Side-chain replacements in a minibinder against a DUF192 protein

The target was a DUF192 domain-containing protein from Paracoccaceae.

Target sequence: MKLRAVTVFTTFLLTLQTPALAAGCHPDRALFHGRGAPVEIAVEIADTEAERAQGLMFRRDLPSGQGMLFIYESPQPVEFWMRNTLIPLDMIFIDARGEVRHVHPMAQPLDETGIPGAAPGDAAPERLMVLEVRGGDAARLGIFPGMALSHPALPQDQALAPCD

Starting binder sequence: SFAEMLAEIIKEIERLQRIAAEFEASQARRRAAVAAGLGGTGSDGGGNFSLPSPESIAEQRRIFEQFMAQELADLEEDMRDAEEELARELAQ

Co-folded model of the target and the binder:
């Protein structure tokens, strides 16, 4: 009487591969281009006034290779601080073309001294983004002034390293 | 061990006391700036430097209180774990 054949679905094992390892950009990744291989930082986005106001306040830890990318609505001079911030951070200041313009390493916990986003004498002090990473990671991972960020929130027609 | 667990709890209490003291000192400075007419309107930014406002001072207190509530709850759990470990050690 009836034989029930096992339906072998040759299921399309759609592995959820990490998208975009070959593609240019994803909102949750910041890719820095220089002479060597790109440096990737996994990022949380702070792109509203409320998110930027909270920032990394009261965080107990920030793993190496992770950060918070602060995004402004338009290029502007910025000044940062470590108020209510409990872990040391490197601050990476990025212009509207995605060029790393200034790095402030090892900002100290709870220090309310203002940290300018531009070195003295910078004729173009405007920044569109700031990346905060674990203190020491900018040097350890090789993020330096002159490198170019790829990120979808940069104006792509101005970007030094556009998304593809 | 209980002794190791107790040492870590004491370190965390001391850390939280320092954080709370620094927070209250910072809030007092910000309130004084507002009272002296040096405040503004808008965000006081945790990463973005800005002039204080009464609204931003209140928001940061709320965020601090939320942080402390979680830290104290974690400490209560750690204290219960240490008490259980002590009981196990004394039963030997």
């Amino acid at each position: 009487m009836k034989l029930r054949a096992v339906t072998v679905f040759t299921t399309f094992l759609l592995t959820l591969q990490t998208p975009a390892l070959a593609a240019g950009c994803h909102p949750d990744r910041a890719l820095f281009h220089g002479r060597g291989a790109p440096v990737e930082i996994a990022v949380e986005i702070a792109d509203t006034e409320a998110e930027r106001a909270q920032g990394l306040m009261f965080r107990r830890d920030l793993p190496s290779g992770q950060g918070m990318l602060f995004i402004y609505e338009s290029p502007q001079p910025v000044e940062f601080w470590m108020r209510n911030t409990l872990i040391p951070l490197d601050m990476i200041f990025i212009d509207a073309r995605g060029e790393v313009r200034h790095v402030h390493p090892m900002a100290q916990p709870l220090d309310e001294t203002g940290i300018p986003g531009a070195a003295p004498g910078d004729a173009a002090p405007e920044r569109l983004m700031v990346l905060e990473v674990r203190g020491g990671d900018a040097a350890r991972l090789g993020i330096f002034p002159g490198m170019a960020l790829s990120h979808p929130a940069l104006p792509q027609d101005q970007a030094l390293a556009p998304c593809d | 061990s209980f002794a190791e667990m107790l040492a870590e709890i004491i370190k965390e209490i001391e850390r939280l006391q320092r954080i709370a003291a620094e927070f209250e000192a910072s809030q007092a400075r910000r309130r004084a700036a507002v009272a002296a007419g040096l405040g503004g309107t808008g965000s006081d930014g945790g990463g973005n430097f800005s002039l204080p406002s009464p609204e931003s001072i209140a928001e940061q207190r709320r965020i601090f209180e939320q942080f402390m509530a979680q830290e104290l709850a974690d400490l209560e759990e750690d204290m219960r774990d240490a008490e259980e470990e002590l009981a196990r050690e004394l039963a030997q």

All structures and binding outcomes below came from computed predictions of the interface, and none was checked by experiment.

The first mutant changed binder phenylalanine 64 to tryptophan, and it was predicted to bind far less strongly than the starting design. Phe64, in helix 2, had rested against target Phe58. With tryptophan there, no reliable binding arrangement emerged, which suggested that the larger indole ring did not fit this aromatic contact. The starting design remained the parent sequence.

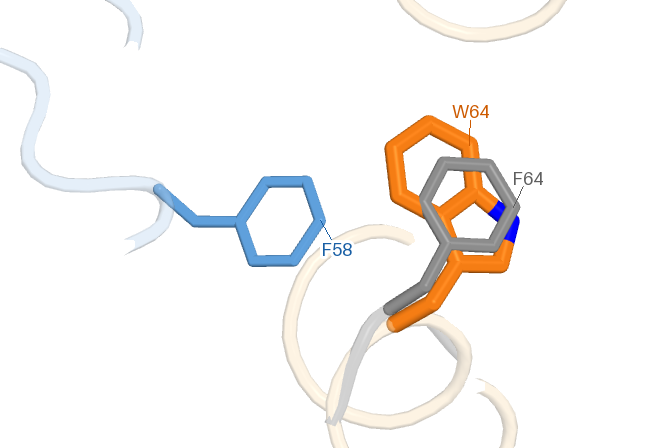
Phenylalanine 64 to tryptophan, overlaid on the parent's pose near target Phe58, with the old side chain gray, the new one orange and target residues blue. The close-ups each come from a single predicted structure, whose polar contacts are dashed; the text goes by what most predictions agree on, which may be fewer bonds.

The binder with phenylalanine 23 changed to histidine was predicted to engage the target less tightly than the parent sequence. Phe23, in helix 1, had touched target Phe58 and Asn84, whereas the mutant's placement was uncertain. Histidine is smaller and more polar, and was presumably a poorer partner for the target's phenyl ring. Phe23 stayed.

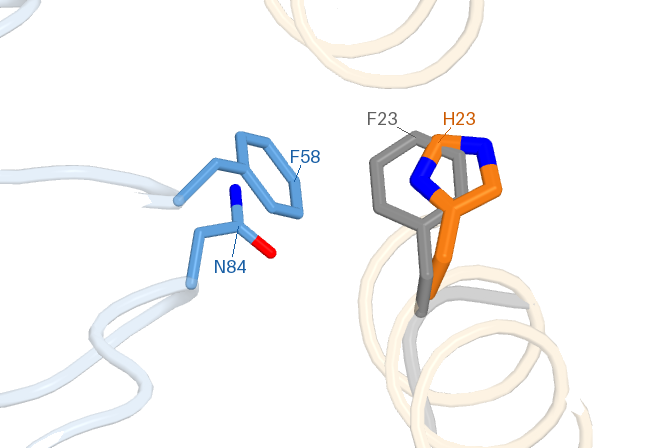
Phenylalanine 23 to histidine, overlaid on the parent's pose, with target Phe58 and Asn84.

On changing arginine 30 to glutamate in helix 1, predicted engagement persisted about unchanged. Arg30 had lain against target Trp81 and Arg83, bringing two positive charges together. Glu30 formed a salt bridge with Arg83 but left Trp81. Binder Ser26 and Gln27 also lost their hydrogen bonds to Arg83, and binder Phe23 lost contact with target Asn84. These losses may have offset the new charge pair, and the replacement was not kept.

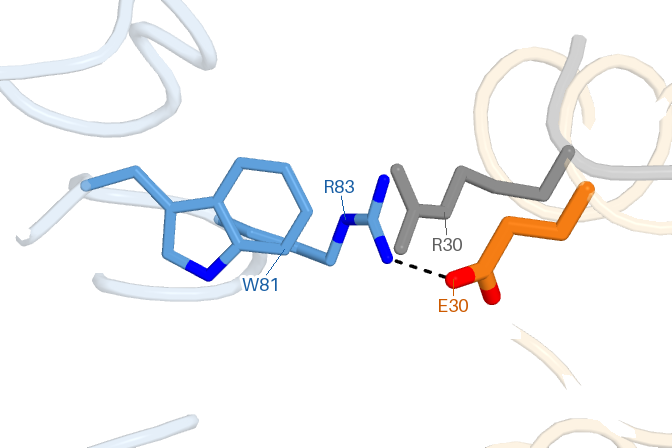
Arginine 30 to glutamate, with target Trp81 and Arg83.

The aspartate 44 to phenylalanine mutant was computed to bind much less strongly. Asp44, in the loop between the binder's helices, had contacted target Trp81 and formed a salt bridge with target Arg83. The mutant gave no dependable complex and was dropped. In this parent sequence the loop may have relied on that charge pair, which a phenyl ring cannot supply.

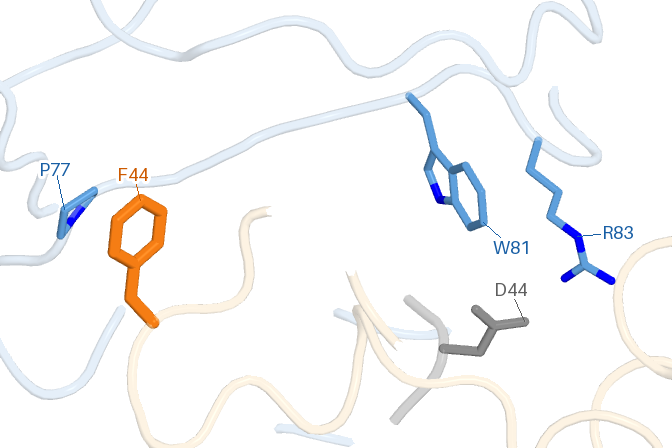
Aspartate 44 to phenylalanine, overlaid on the parent's pose, with target Pro77, Trp81 and Arg83.

With phenylalanine 67 changed to methionine, the binder was expected to hold the target far less tightly than the parent sequence. Phe67, in helix 2, had packed against target Phe58 and Leu86, and the mutant could not be placed with confidence. Methionine is also hydrophobic, so the flat, rigid shape of the ring was likely what mattered. Phe67 was retained.

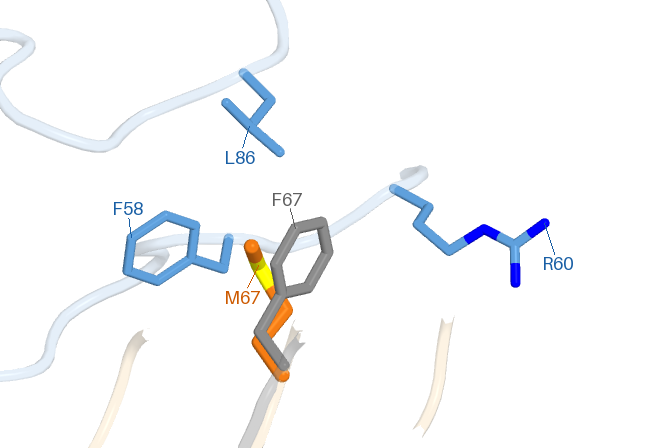
Phenylalanine 67 to methionine, overlaid on the parent's pose, with target Phe58, Arg60 and Leu86.

Modelled engagement by the phenylalanine 49 to tyrosine mutant stayed about level. Both loop residues made a backbone-to-backbone hydrogen bond with target Glu79 and lay against target Glu79, Phe80, Trp81 and Gly114. The added hydroxyl seemed to be tolerated without contributing much. Binder Gln60 gained a hydrogen bond to target Asn84 with no evident benefit, and the parent sequence stood.

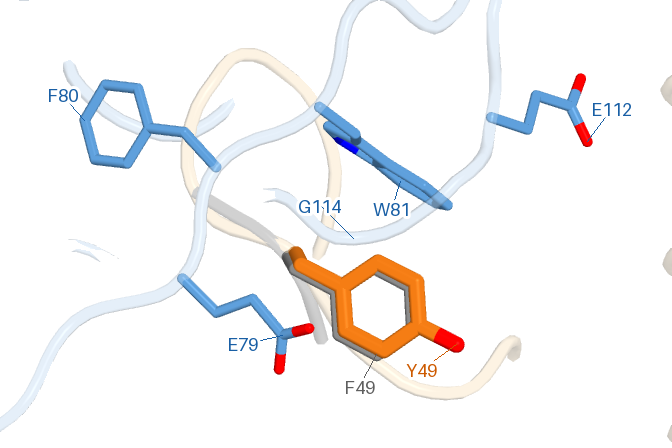
Phenylalanine 49 to tyrosine, with target Glu79, Phe80, Trp81, Glu112 and Gly114.

The glycine 45 to aspartate mutant was expected to bind about as strongly as the parent sequence. Gly45, in the loop, had made a backbone hydrogen bond to target Trp81, while Asp45 leaned on target Arg52 instead. New hydrogen bonds joined binder Asn48 to the backbone of target Glu79, and binder Gln60 to target Asn84. The exchange of contacts appeared to be an even one, and glycine was kept.

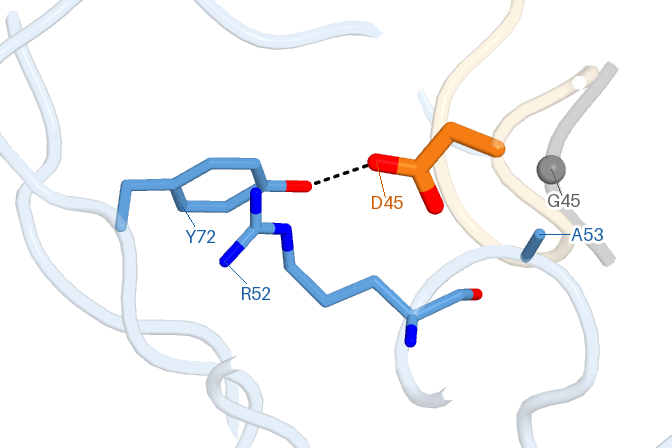
Glycine 45 to aspartate, with target Arg52, Ala53 and Tyr72.

The binder bearing the arginine 29 to lysine replacement was predicted to engage the target far less tightly than the parent sequence. Arg29, in helix 1, had formed a salt bridge with target Glu112. Lysine preserved the charge, yet no convincing bound arrangement was found. Arginine's longer reach and its ability to donate several hydrogen bonds may have been needed here, and it stayed in place.

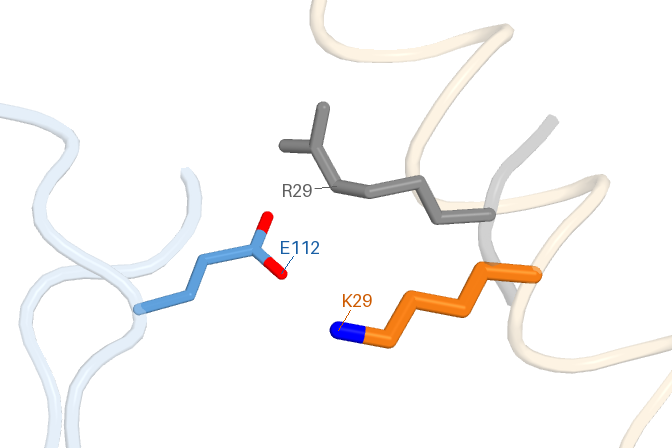
Arginine 29 to lysine, with target Glu112.

On changing aspartate 44 to tryptophan, computed engagement waned sharply. The replacement removed the carboxylate that had paired with target Arg83 beside target Trp81, and the binder's position became uncertain. As with phenylalanine, the lost charge, the added bulk or both could have unsettled the loop as it lay in this parent sequence. The mutant was set aside.

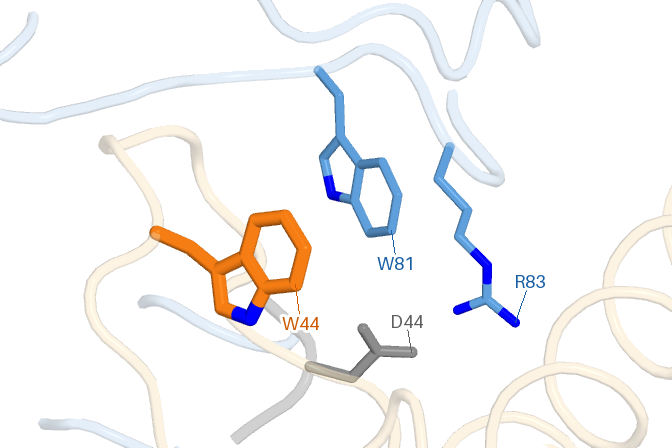
Aspartate 44 to tryptophan, overlaid on the parent's pose, with target Trp81 and Arg83.

The glutamate 59 to phenylalanine mutant was predicted to bind more strongly. Glu59, in helix 2, had made no lasting contact, whereas Phe59 settled against Ala53 and Gln54 on a target helix. Covering this surface with a nonpolar ring plausibly supplied the gain. Elsewhere, binder Glu12 acquired a salt bridge with target Arg60, while binder Phe49 lost its backbone hydrogen bond to target Glu79 and its packing against Glu79 and Trp81. This mutant became the parent sequence.

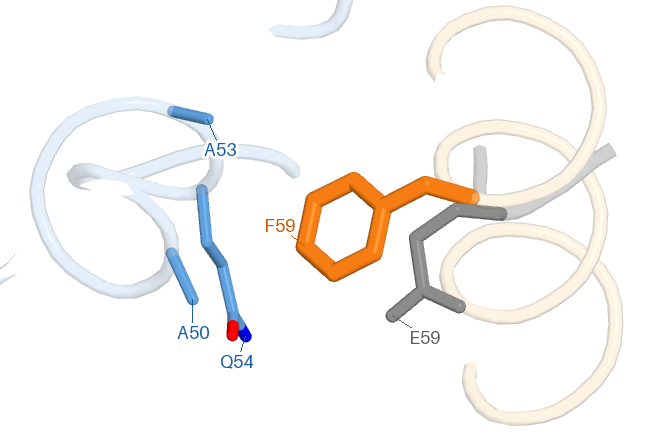
Glutamate 59 to phenylalanine, with target Ala50, Ala53 and Gln54.

With glutamate 71 changed to lysine, the binder was modelled as engaging the target far less tightly than the new parent sequence. Glu71, in helix 2, had lain against target Arg60 and formed a salt bridge with it. The mutant yielded no trustworthy complex, most likely because charge reversal turned attraction into repulsion. Glu71 was retained.

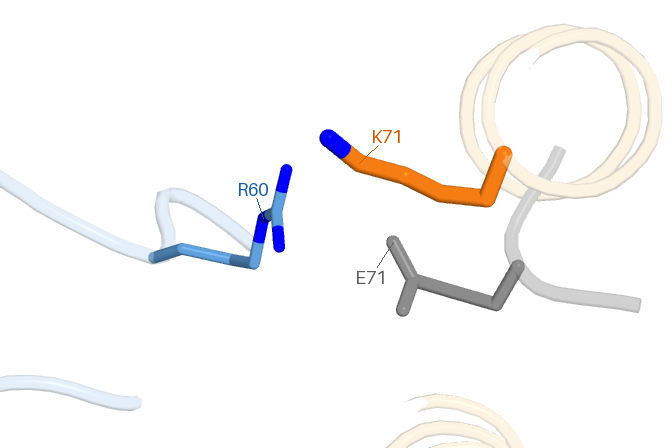
Glutamate 71 to lysine, with target Arg60.

Predicted engagement by the glutamate 12 to lysine mutant was essentially unchanged. Glu12, in helix 1, had also paired with target Arg60, and Lys12 found no regular partner. However, binder Asp74 took up a salt bridge with Arg60, and binder Arg15 no longer sat close to that positive charge. Such compensation may explain why this reversal was tolerated when the one at position 71 was not. It was not carried forward.

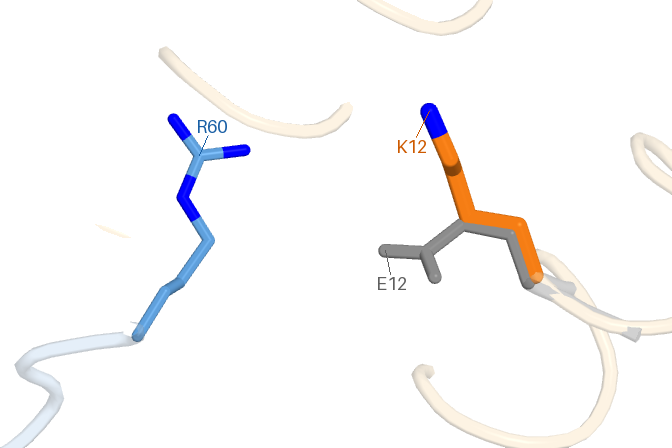
Glutamate 12 to lysine, with target Arg60.

The arginine 30 to glutamine mutant was expected to bind far more strongly. Gln30 stayed against target Arg83 and offered a hydrogen bond where Arg30 had presented a like charge. Binder Ile19 gained contact with target Phe58, and binder Ser43 and Phe49 gained hydrogen bonds to target Glu49 and Glu79, respectively. Binder Ser26 lost its bond to Arg83, and binder Glu71 its packing against target Arg60.

Relief of repulsion seemed only part of the explanation, since glutamate had also removed the positive charge without a net gain. A neutral amide may have suited the surrounding contacts better, although the two replacements were made in different parent sequences. The mutant, carrying Gln30 and Phe59, became the parent sequence.

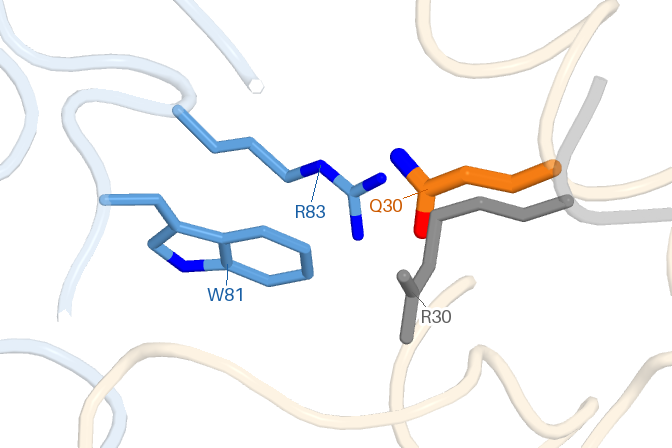
Arginine 30 to glutamine, with target Trp81 and Arg83.

The binder with isoleucine 63 changed to leucine was expected to engage the target about as tightly as the parent sequence. Either isomer reached from helix 2 to target Gln54, Met57 and Phe58, so the branching of the side chain seemed unimportant. Near target Arg60, binder Asp74 replaced Glu12 as a salt-bridge partner and binder Arg15 moved away, while binder Ile19 lost contact with Phe58. Isoleucine was kept.

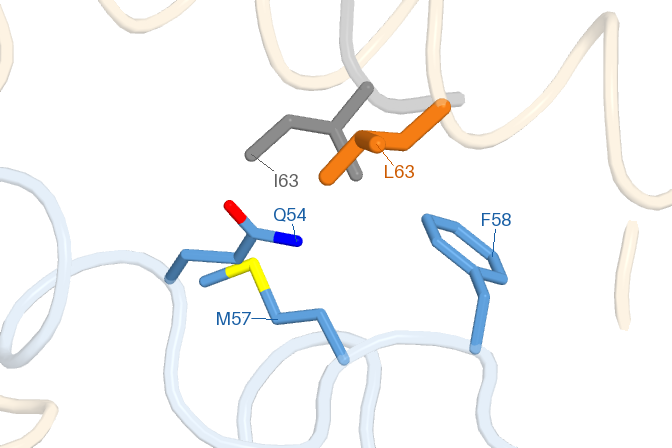
Isoleucine 63 to leucine, with target Gln54, Met57 and Phe58.

On changing aspartate 44 to tyrosine, modelled engagement held roughly steady. In this parent sequence Asp44 only grazed target Glu49 and no longer paired with target Arg83. Tyr44 rested on target Ala53, and binder Glu71 regained its packing against target Arg60. Unlike the earlier aromatic replacements here, this one had no salt bridge to break, which may explain the milder result, though an effect of tyrosine itself could not be excluded. It was not adopted.

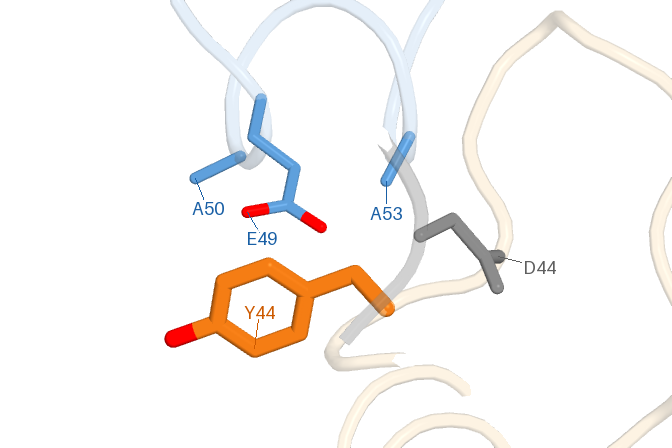
Aspartate 44 to tyrosine, with the parent overlaid on the mutant's pose, near target Glu49, Ala50 and Ala53.

The phenylalanine 49 to asparagine mutant was computed to bind about as strongly as the parent sequence. Asn49 still touched target Trp81 but gave up the ring's contacts with target Glu79, Phe80 and Gly114, along with the backbone bond to Glu79. Binder Ser43 also lost its hydrogen bond to target Glu49. The contacts did not explain why these losses cost so little. Phe49 remained.

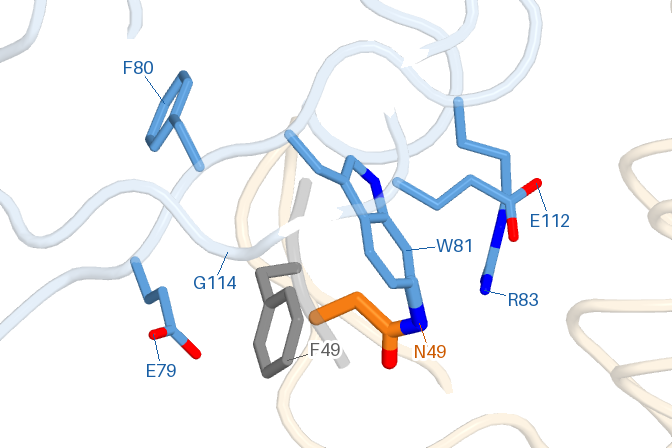
Phenylalanine 49 to asparagine, with target Glu79, Phe80, Trp81, Arg83, Glu112 and Gly114.

The binder bearing the arginine 15 to tyrosine replacement was predicted to engage the target more tightly than the parent sequence. Arg15, in helix 1, had held a positive charge near target Arg60. Tyr15 lay against that arginine instead, with no contacts changing elsewhere. Aromatic rings pair well with guanidinium groups, so the replacement likely both removed a repulsion and added a favorable contact. This mutant became the parent sequence.

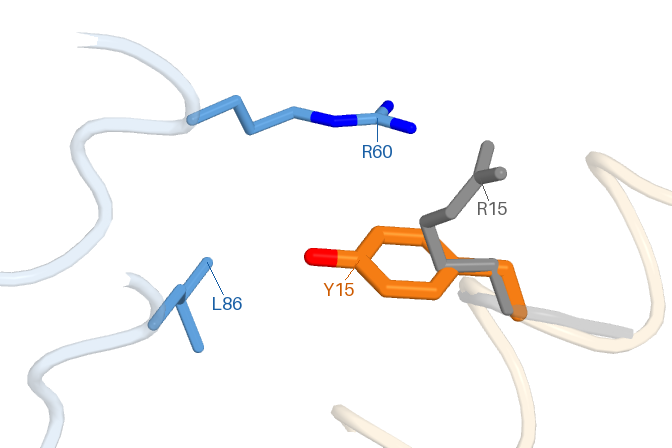
Arginine 15 to tyrosine, with target Arg60 and Leu86.

Computed engagement by the asparagine 48 to tryptophan mutant persisted much as before. Both loop residues touched target Phe80 and made a backbone hydrogen bond to target Trp81, but tryptophan traded target Phe70 for Arg52. Binder Ser43 gained packing against target Glu49, and binder Gly45 a backbone bond to Trp81. The loop apparently accommodated the large ring without profiting from it, and Asn48 stayed.

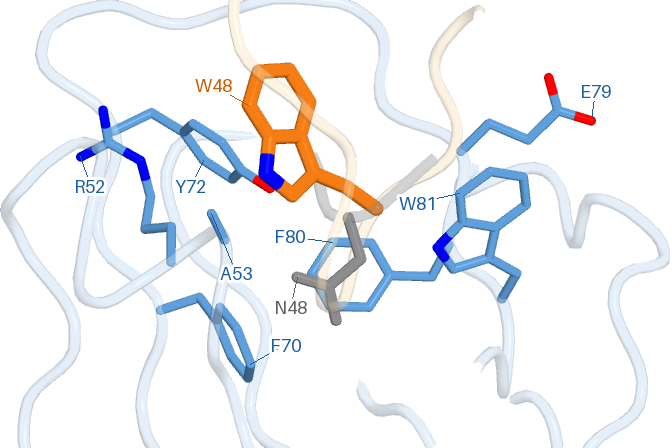
Asparagine 48 to tryptophan, with target Arg52, Ala53, Phe70, Tyr72, Glu79, Phe80 and Trp81.

The best design overall combined glutamate 59 to phenylalanine, arginine 30 to glutamine and arginine 15 to tyrosine. Its interface was modelled with confidence, and it was predicted to bind far better than the starting design.

Final binder sequence: SFAEMLAEIIKEIEYLQRIAAEFEASQARQRAAVAAGLGGTGSDGGGNFSLPSPESIAFQRRIFEQFMAQELADLEEDMRDAEEELARELAQ

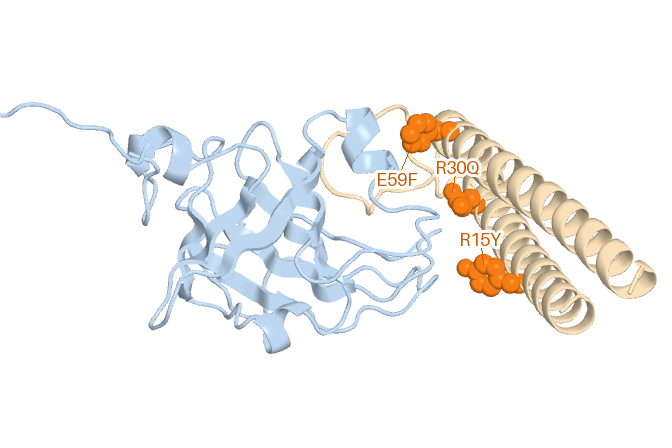
The whole final complex, with the target pale blue, the binder pale orange and the side chains that differ from the start as orange spheres.

The predictions favored a binder that surrounded target Phe58 and Leu86 with hydrophobic side chains, here Ile19, Phe23, Ile63, Phe64 and Phe67, and extended that surface to target Ala53 and Gln54 with Phe59. Leucine served equally at binder position 63, but histidine at 23, tryptophan at 64 and methionine at 67 were all disfavored relative to phenylalanine.

Around this core, the predictions favored a suitable partner for each target charge: binder Glu71 and the aromatic Tyr15 for Arg60, binder Arg29 for Glu112, and the neutral amide of binder Gln30 for Arg83. They argued against arginine at binder positions 15 and 30, lysine at 29 and 71, and an aromatic ring at 44 while the aspartate there held a salt bridge. Binder position 12 and loop positions 45, 48 and 49 tolerated the replacements tried, but every predicted gain came from a replacement on one of the two helices.